Client: The target is a reverse transcriptase zinc-binding domain-containing protein from Hibiscus syriacus, possibly just one domain of it. The binder is a small helical protein. Every structure and every binding effect we discuss is calculated; none has been measured.

Target sequence: MVILDRLPTKDRLVRFGLAIDNVCGLCASSSESRDHLFVECCFAKEVWDIVLTSCGVCYTLTNWEDLFNWLIANLKDKSLRIRILRLAWTGMLYSVWEERNHRLFRRSSRSVDALVNSIKLVVRVKLSRYGKPRIDDVNRQLCLNWGLF
Starting binder sequence: QDARSEVAEAMADIIQRLERSGNPGLAEFLREEAREFLAERPSEDYMEELAAKIRRYEDSGSAKDLVEIASYMYDEAFGKFLQELELDLIQ

Here is the predicted structure of the unmutated complex.
């Protein structure tokens, strides 16, 4: 994933010689690196935990990297749950990066719940292109959690 | 007058100053990001916004403003990457 290696994270910019504080603006607890921002950061992990819970997935402490590997191992699964997870995974990556930039550019912050709601909106819009899901007990709860009426 | 020309010229000046001040790694990083950004032919609104961020950095000399410039230039490439990755995940 060459593009992820190009991320202008604060730790990389400090290594290039930029005189900045490299503290993560999302959690204020560690330096901002690629792995911190997307795997270790407690703000990002809370967003991800809520998304997984909304899908009824049992991996409550699983990071996005473990979920990506699981999705790759299950590429032929056509269930609504997996389709939601695929879209939410990319949506979470962008939402975390967008919030990091939002805090830099606008000096204001959005809550975990705001990011989750944004991810759900994006997933809802994208899924509408594929028609309404069939109603059964599993899909009914997923539809309620994700606003897929 | 032309936001694209303003951005290209201002970034070249910043990069040259960084090379002269002993920051060739940062200079090369910014050169590549600016090249990628300009090659994507962003809209005039994006160009004007980047020009404004560069002028702020030129006024402040703040390293934080330079982080904002780098992050802004990268954002389009990241969005395109995620769109392509999403298509690969959807069958």
């Amino acid at each position: 994933m060459v593009i992820l290696d190009r991320l202008p994270t604060k730790d990389r910019l400090v290594r290039f010689g930029l005189a900045i504080d490299n503290v993560c603006g999302l959690c204020a607890s560690s330096s901002e690196s690629r792995d911190h921002l997307f795997v270790e950061c407690c703000f990002a992990k809370e967003v991800w935990d809520i998304v997984l819970t909304s899908c009824g997935v049992c991996y409550t402490l699983t990071n996005w990297e473990d979920l990506f590997n699981w999705l790759i191992a299950n590429l032929k699964d056509k269930s609504l749950r997996i389709r939601i997870l695929r879209l939410a995974w990319t949506g979470m990556l962008y939402s975390v990066w967008e919030e990091r930039n939002h805090r830099l550019f606008r000096r204001s912050s959005r809550s975990v719940d705001a990011l989750v709601n944004s991810i759900k909106l994006v997933v809802r819009v994208k899924l509408s292109r594929y028609g309404k899901p069939r109603i059964d007990d599993v899909n009914r709860q997923l539809c309620l959690n994700w606003g897929l009426f | 007058q032309d936001a694209r020309s303003e951005v290209a010229e201002a970034m070249a000046d910043i990069i040259q100053r960084l090379e002269r001040s002993g920051n060739p790694g940062l200079a090369e990083f910014l050169r590549e990001e600016a090249r990628e950004f300009l090659a994507e032919r962003p809209s005039e609104d994006y160009m004007e916004e980047l020009a404004a961020k560069i002028r702020r950095y030129e006024d402040s000399g703040s390293a934080k403003d330079l982080v904002e410039i780098a992050s802004y230039m990268y954002d389009e490439a990241f969005g395109k990457f995620l769109q392509e990755l999403e298509l690969d995940l959807i069958q």

Client: The first change is Y74A, in the binder's helix 4. Y74 lies against target residues I3, R6, L7, P8 and W97, and its side chain hydrogen-bonds to the backbone of I3. Were the binder to carry Y74A, how would it fare against the target relative to the running best?

Consultant: Likely better, by the predictions, so Y74A is carried forward. A74 keeps only the contact with the target's P8, while the binder's A70 now reaches P8 and F78 reaches L7. The contact list alone doesn't explain a gain after such losses; perhaps the smaller side chain relieves crowding.

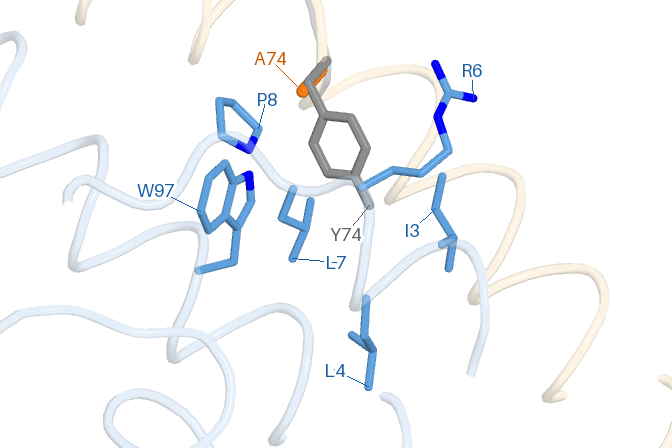
Close-up of Y74A with target residues I3, L4, R6, L7, P8 and W97; the old side chain is gray, the new one orange and the target blue. In every panel, a dashed line is a polar contact in that particular model; the text counts only contacts that most of the models share.

Client: Next is F29E, in helix 2. F29 sits against the target's P8, L13 and F16. Any binding penalty from F29E?

Consultant: Yes, a predicted penalty, so F29 stays. E29 forms a salt bridge with the target's R12 and still touches F16, but P8 and L13 lose their partner. The likely reason is that a charged side chain is a poor substitute for a greasy ring here, even with an opposite charge nearby.

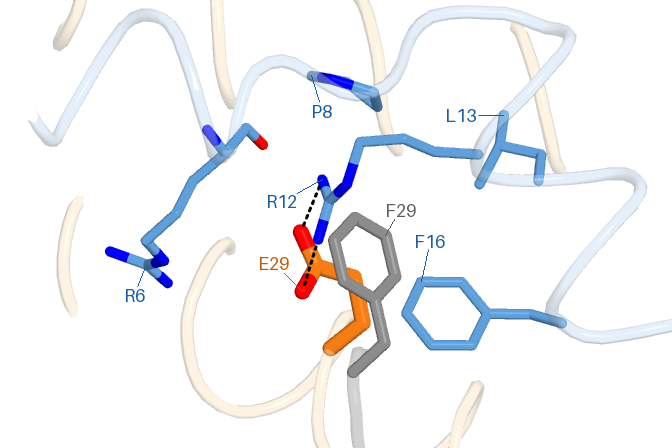
Close-up of F29E with target residues R6, P8, R12, L13 and F16.

Client: Then D2P, in helix 1, where D2 has no lasting contact with the target. Could you possibly give me your verdict on D2P: a help, a hindrance, or neither for binding the target?

Consultant: Neither, really, as far as the predictions go, and the running best keeps D2. P2 doesn't meet the target either, so there is probably little at this position for binding to gain or lose.

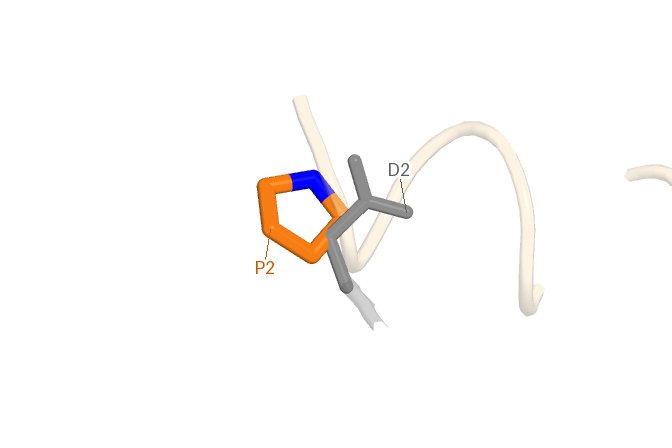
Close-up of D2P, with no target residue near enough to be drawn.

Client: Back to helix 2 for F29K. The running best still has F29 against the target's P8, L13 and F16. Is F29K harmful or helpful?

Consultant: Harmful, apparently, and by a large margin in the predictions, so it is dropped. K29 keeps F16 and its side chain hydrogen-bonds to the backbone of the target's R6, but it loses P8 and L13. It also brings a positive charge near the target's R12, which probably adds repulsion to the lost greasy contact.

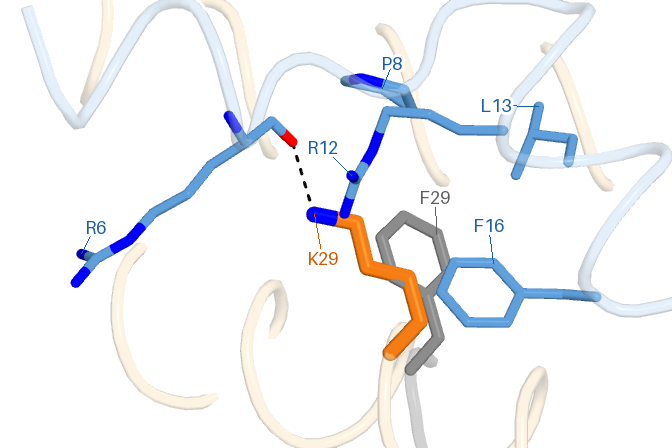
Close-up of F29K with target residues R6, P8, R12, L13 and F16.

Client: G25K is also in helix 2. G25 only grazes the target's F16. Would G25K make the binder better?

Consultant: Probably not; predicted binding looks unchanged, and G25 stays. The longer K25 does lie against F16, yet that extra contact brings no visible benefit. Perhaps a flexible, charged chain gains little from an aromatic ring that L26 and F29 of the binder already cover.

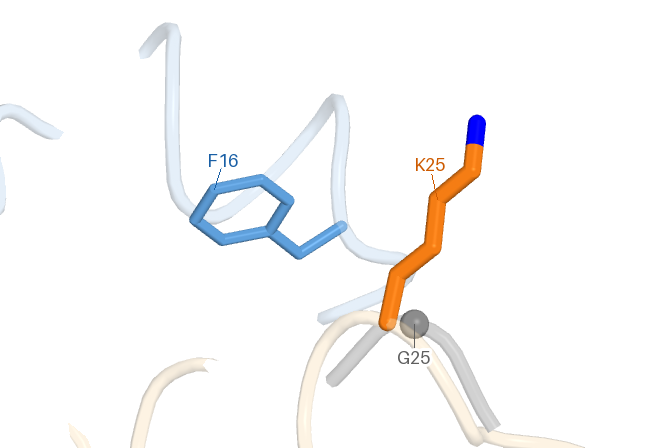
Close-up of G25K with target residue F16.

Client: Now L85E, towards the end of helix 4. In the running best, L85 rests on the target's T90. Were the binder to carry L85E, how would it fare against the target relative to the running best?

Consultant: Likely worse, on the predictions, so L85 is kept. E85 settles against nothing on the target. The likely cause is the swap of a greasy side chain for a charged one that finds no partner.

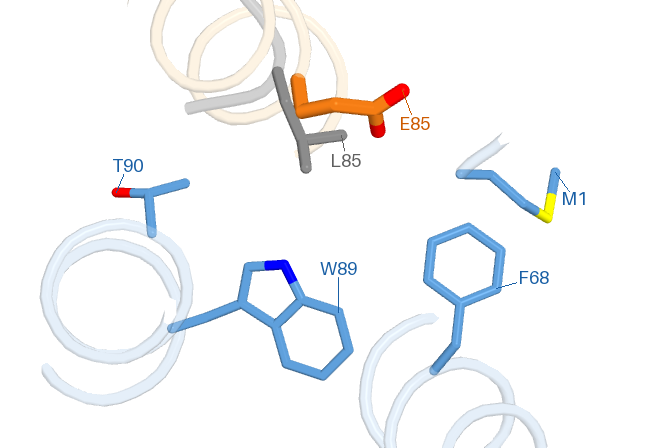
Close-up of L85E with target residues M1, F68, W89 and T90.

Client: E32A takes us to helix 2 again. E32 has only a marginal contact with the target's R6. Any binding penalty from E32A?

Consultant: None expected, and no bonus either; E32 stays. A32 is just as marginal beside R6. The binder's D75 loses a hydrogen bond to the target's W97 in this model, but the prediction doesn't shift with it. E32's charge probably contributes little, since it makes no salt bridge with R6.

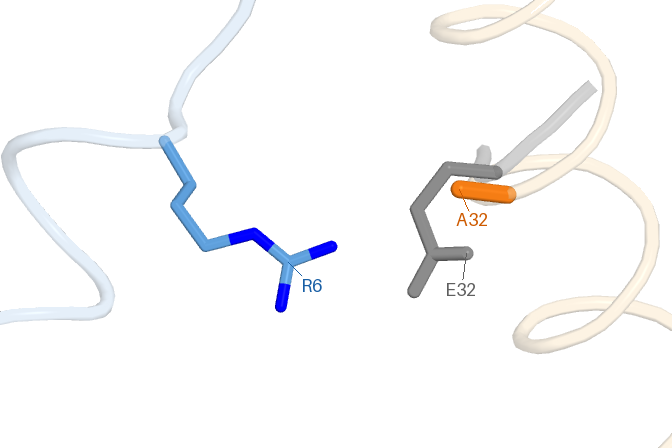
Close-up of E32A with target residue R6.

Client: In helix 4, E68 leans on the target's F105. Could you possibly give me your verdict on E68A: a help, a hindrance, or neither for binding the target?

Consultant: Neither, really, according to the predictions, so E68 remains. A68 still touches F105, and the binder's K53 now reaches that ring too. The contact with F105 apparently doesn't depend on the glutamate's charge.

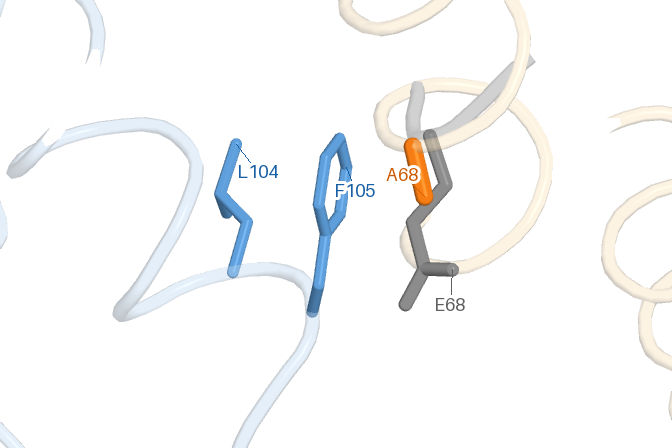
Close-up of E68A with target residues L104 and F105.

Client: D75Q is in helix 4 as well. D75 hydrogen-bonds to the target's Y94 and W97, and also lies against Y94. Is D75Q harmful or helpful?

Consultant: Neither, apparently; predicted binding holds level and D75 is retained. Q75 touches Y94 and W97 but hydrogen-bonds to the target's N101 instead. One polar side chain seems to stand in for another, with the new hydrogen bond roughly offsetting those lost.

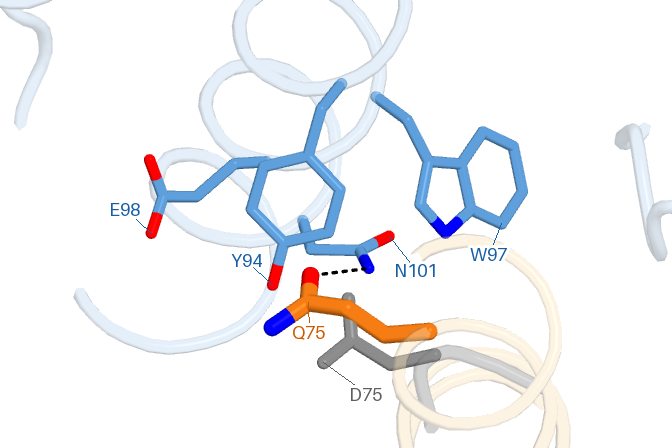
Close-up of D75Q with target residues Y94, W97, E98 and N101.

Client: N23M falls in the loop just before helix 2. N23 is only faintly in touch with the target's F16 and G17. Would N23M make the binder better?

Consultant: Probably not; the predictions look unchanged, so N23 stays. M23 rests on G17, but glycine has no side chain to offer it, which may be why the added greasy bulk earns nothing.

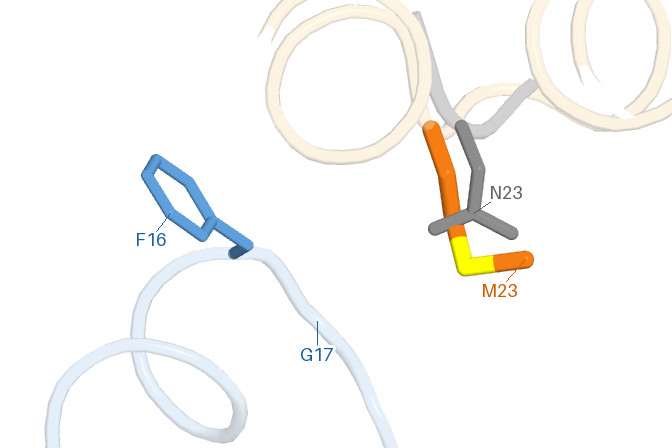
Close-up of N23M with target residues F16 and G17.

Client: Y72R returns to helix 4, where Y72 sits against the target's F105. Were the binder to carry Y72R, how would it fare against the target relative to the running best?

Consultant: Likely on par with it, by the predictions, and Y72 is kept. R72 gives up F105 and puts a positive charge near the target's R106, while D75 loses its contacts with Y94. That reads like a recipe for harm, yet none is predicted. The binder's V67 picks up F105, which may compensate.

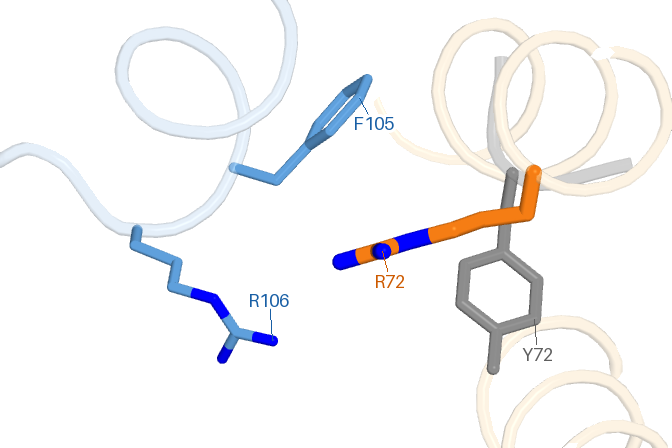
Close-up of Y72R with target residues F105 and R106.

Client: V67M is in helix 4. V67 touches the target's L13 and I20. Any binding penalty from V67M?

Consultant: None predicted; it's a bonus, and M67 joins A74 in the running best. M67 keeps L13 and I20 and adds K10, L104 and F105. The binder's A63 and K64 gain contacts with A19 and F105, though D75 loses its hydrogen bond to W97. The likely reason is that a longer greasy side chain covers more of a largely greasy surface.

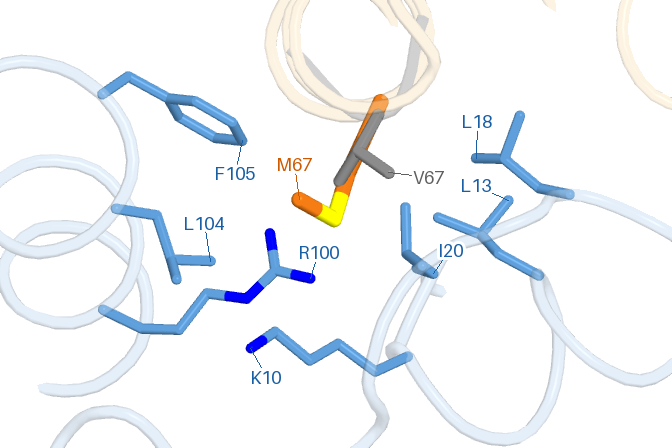
Close-up of V67M with target residues K10, L13, L18, I20, R100, L104 and F105.

Client: E36D is in helix 2, where E36 forms a salt bridge with the target's R6. Could you possibly give me your verdict on E36D: a help, a hindrance, or neither for binding the target?

Consultant: Neither, really, in the predictions; E36 stays. D36 makes the same salt bridge. Both side chains carry a negative charge, and that is probably what matters beside an arginine.

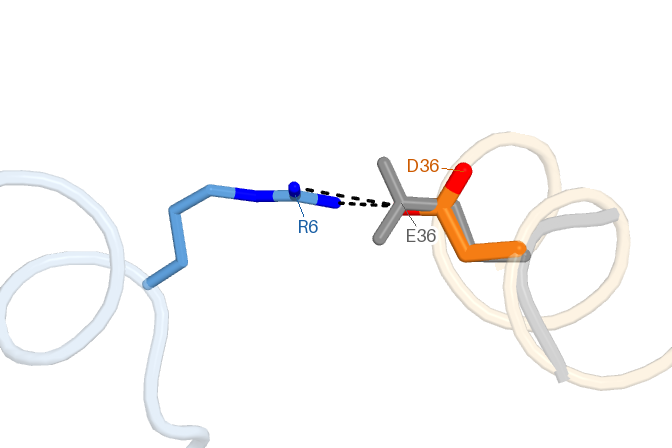
Close-up of E36D with target residue R6.

Client: A70W puts a large ring in helix 4. A70 rests on the target's P8. Is A70W harmful or helpful?

Consultant: Harmful, apparently, if the predictions hold, so A70 is kept. W70 touches both P8 and L13, and D75 regains its hydrogen bond to W97. But the binder's F29 loses P8, A63 loses A19 and M67 loses K10. The ring is probably too bulky to fit without disturbing its neighbors.

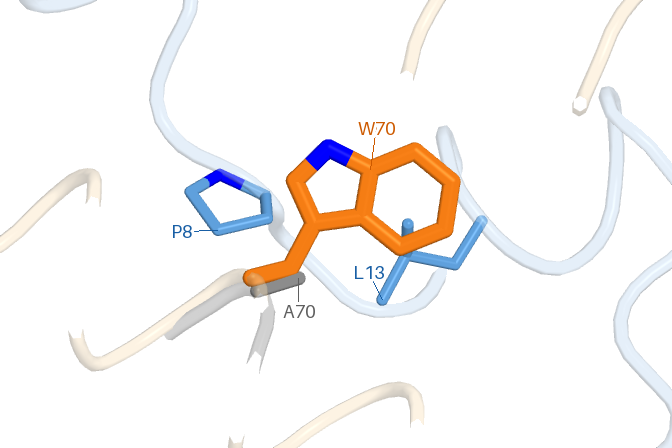
Close-up of A70W with target residues P8 and L13.

Client: And A70M, at the same position? The running best still has A70 against the target's P8. Would A70M make the binder better?

Consultant: Probably not; predicted binding looks unchanged, and A70 remains. M70 trades P8 for L13. Its slimmer, more flexible chain is probably easier to accommodate than tryptophan, but swapping one greasy contact for another brings no gain.

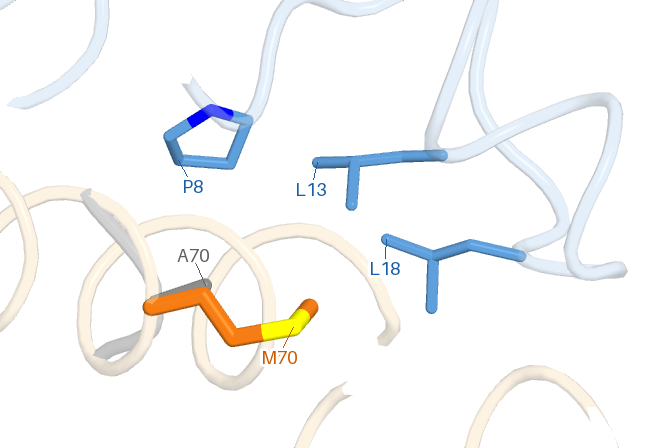
Close-up of A70M with target residues P8, L13 and L18.

Client: F78L, in helix 4, replaces a ring that touches the target's L4, L7, F38, L93, Y94 and W97. Were the binder to carry F78L, how would it fare against the target relative to the running best?

Consultant: Likely better, by the predictions, so L78 is carried forward. L78 keeps Y94 and W97 and gains I3, but loses the rest. Nearby, the binder's A77 gains I3 and F81 gains V2 and L4, while F81 and L85 lose M1 and L89 loses W89. The contacts don't settle why this helps; a smaller greasy side chain may let its neighbors fit better.

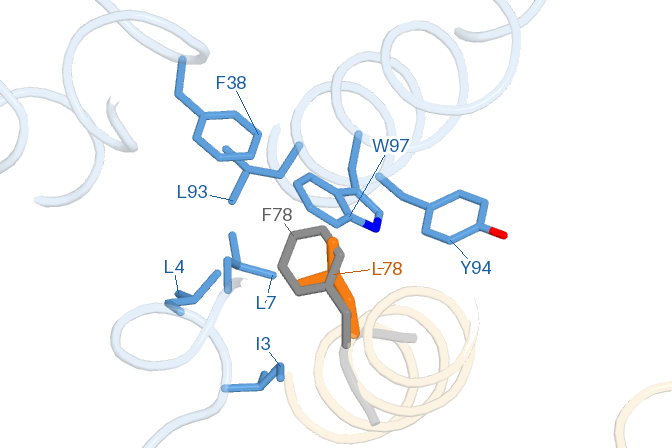
Close-up of F78L with target residues I3, L4, L7, F38, L93, Y94 and W97.

Client: F81W is one turn further along helix 4. F81 lies against the target's V2, I3 and L4. Any binding penalty from F81W?

Consultant: Yes, a predicted penalty, so F81 stays. W81 keeps I3 and L4 and swaps V2 for M1, but the binder's A77 and L78 both lose I3. The E36 salt bridge with the target's R6 appears in this model and doesn't rescue it. The larger ring probably crowds its neighbors.

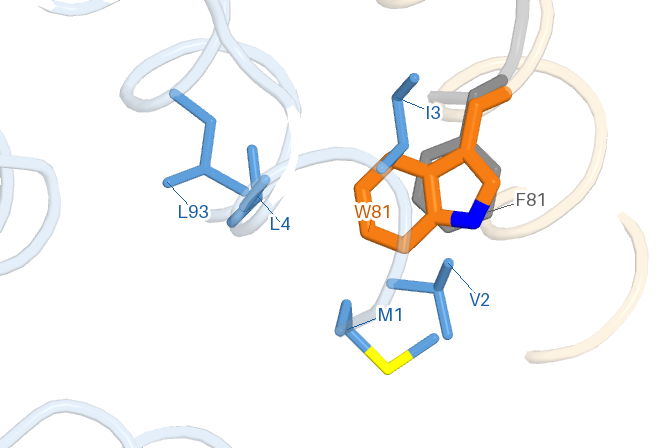
Close-up of F81W with target residues M1, V2, I3, L4 and L93.

Client: Which design comes out on top?

Consultant: The one carrying Y74A, V67M and F78L together. It is predicted to bind far better than the starting design.

Final binder sequence: QDARSEVAEAMADIIQRLERSGNPGLAEFLREEAREFLAERPSEDYMEELAAKIRRYEDSGSAKDLMEIASYMADEALGKFLQELELDLIQ

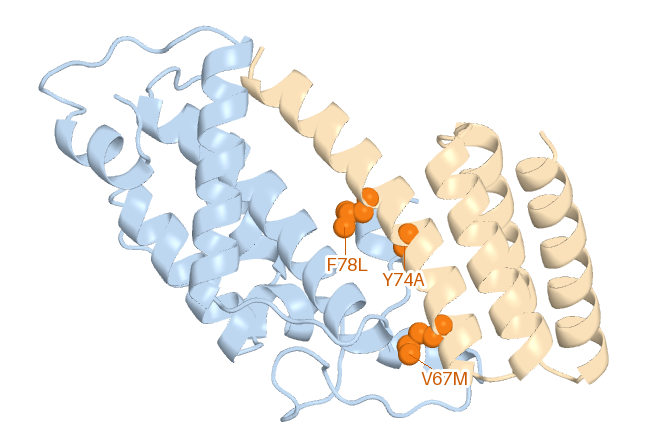
The whole final complex, with the target pale blue, the binder pale orange and the side chains that differ from the start shown as orange spheres.

Client: So what does this target want from a binder?

Consultant: The predictions favor a greasy face built from helices 2 and 4. On helix 2, position 29 wants an uncharged, greasy side chain such as phenylalanine against P8, L13 and F16; both charged replacements look worse, whichever the sign. On helix 4, position 85 also favors leucine over glutamate.

Size matters as much as greasiness. Position 67 favors the longer methionine, while 74 favors alanine over tyrosine and 78 favors leucine over phenylalanine. Position 70 tolerates alanine or methionine but not tryptophan, and 81 prefers phenylalanine to tryptophan. So avoid assuming that a bigger ring, or a longer list of contacts, means tighter predicted binding.

Polar partners belong around that face. An acid at 36 can pair with the target's R6, and glutamate or aspartate appears to serve equally well. Position 75 accepts aspartate or glutamine near Y94 and W97. In the final model, E33 also pairs with R6, E86 with K126, and S71 hydrogen-bonds to R100; those three were never varied, so keeping them is a sensible default, not a tested lesson.

Positions 2, 23, 25, 32, 68 and 72 look tolerant of the single changes tried, which makes them unlikely places to look for large predicted gains.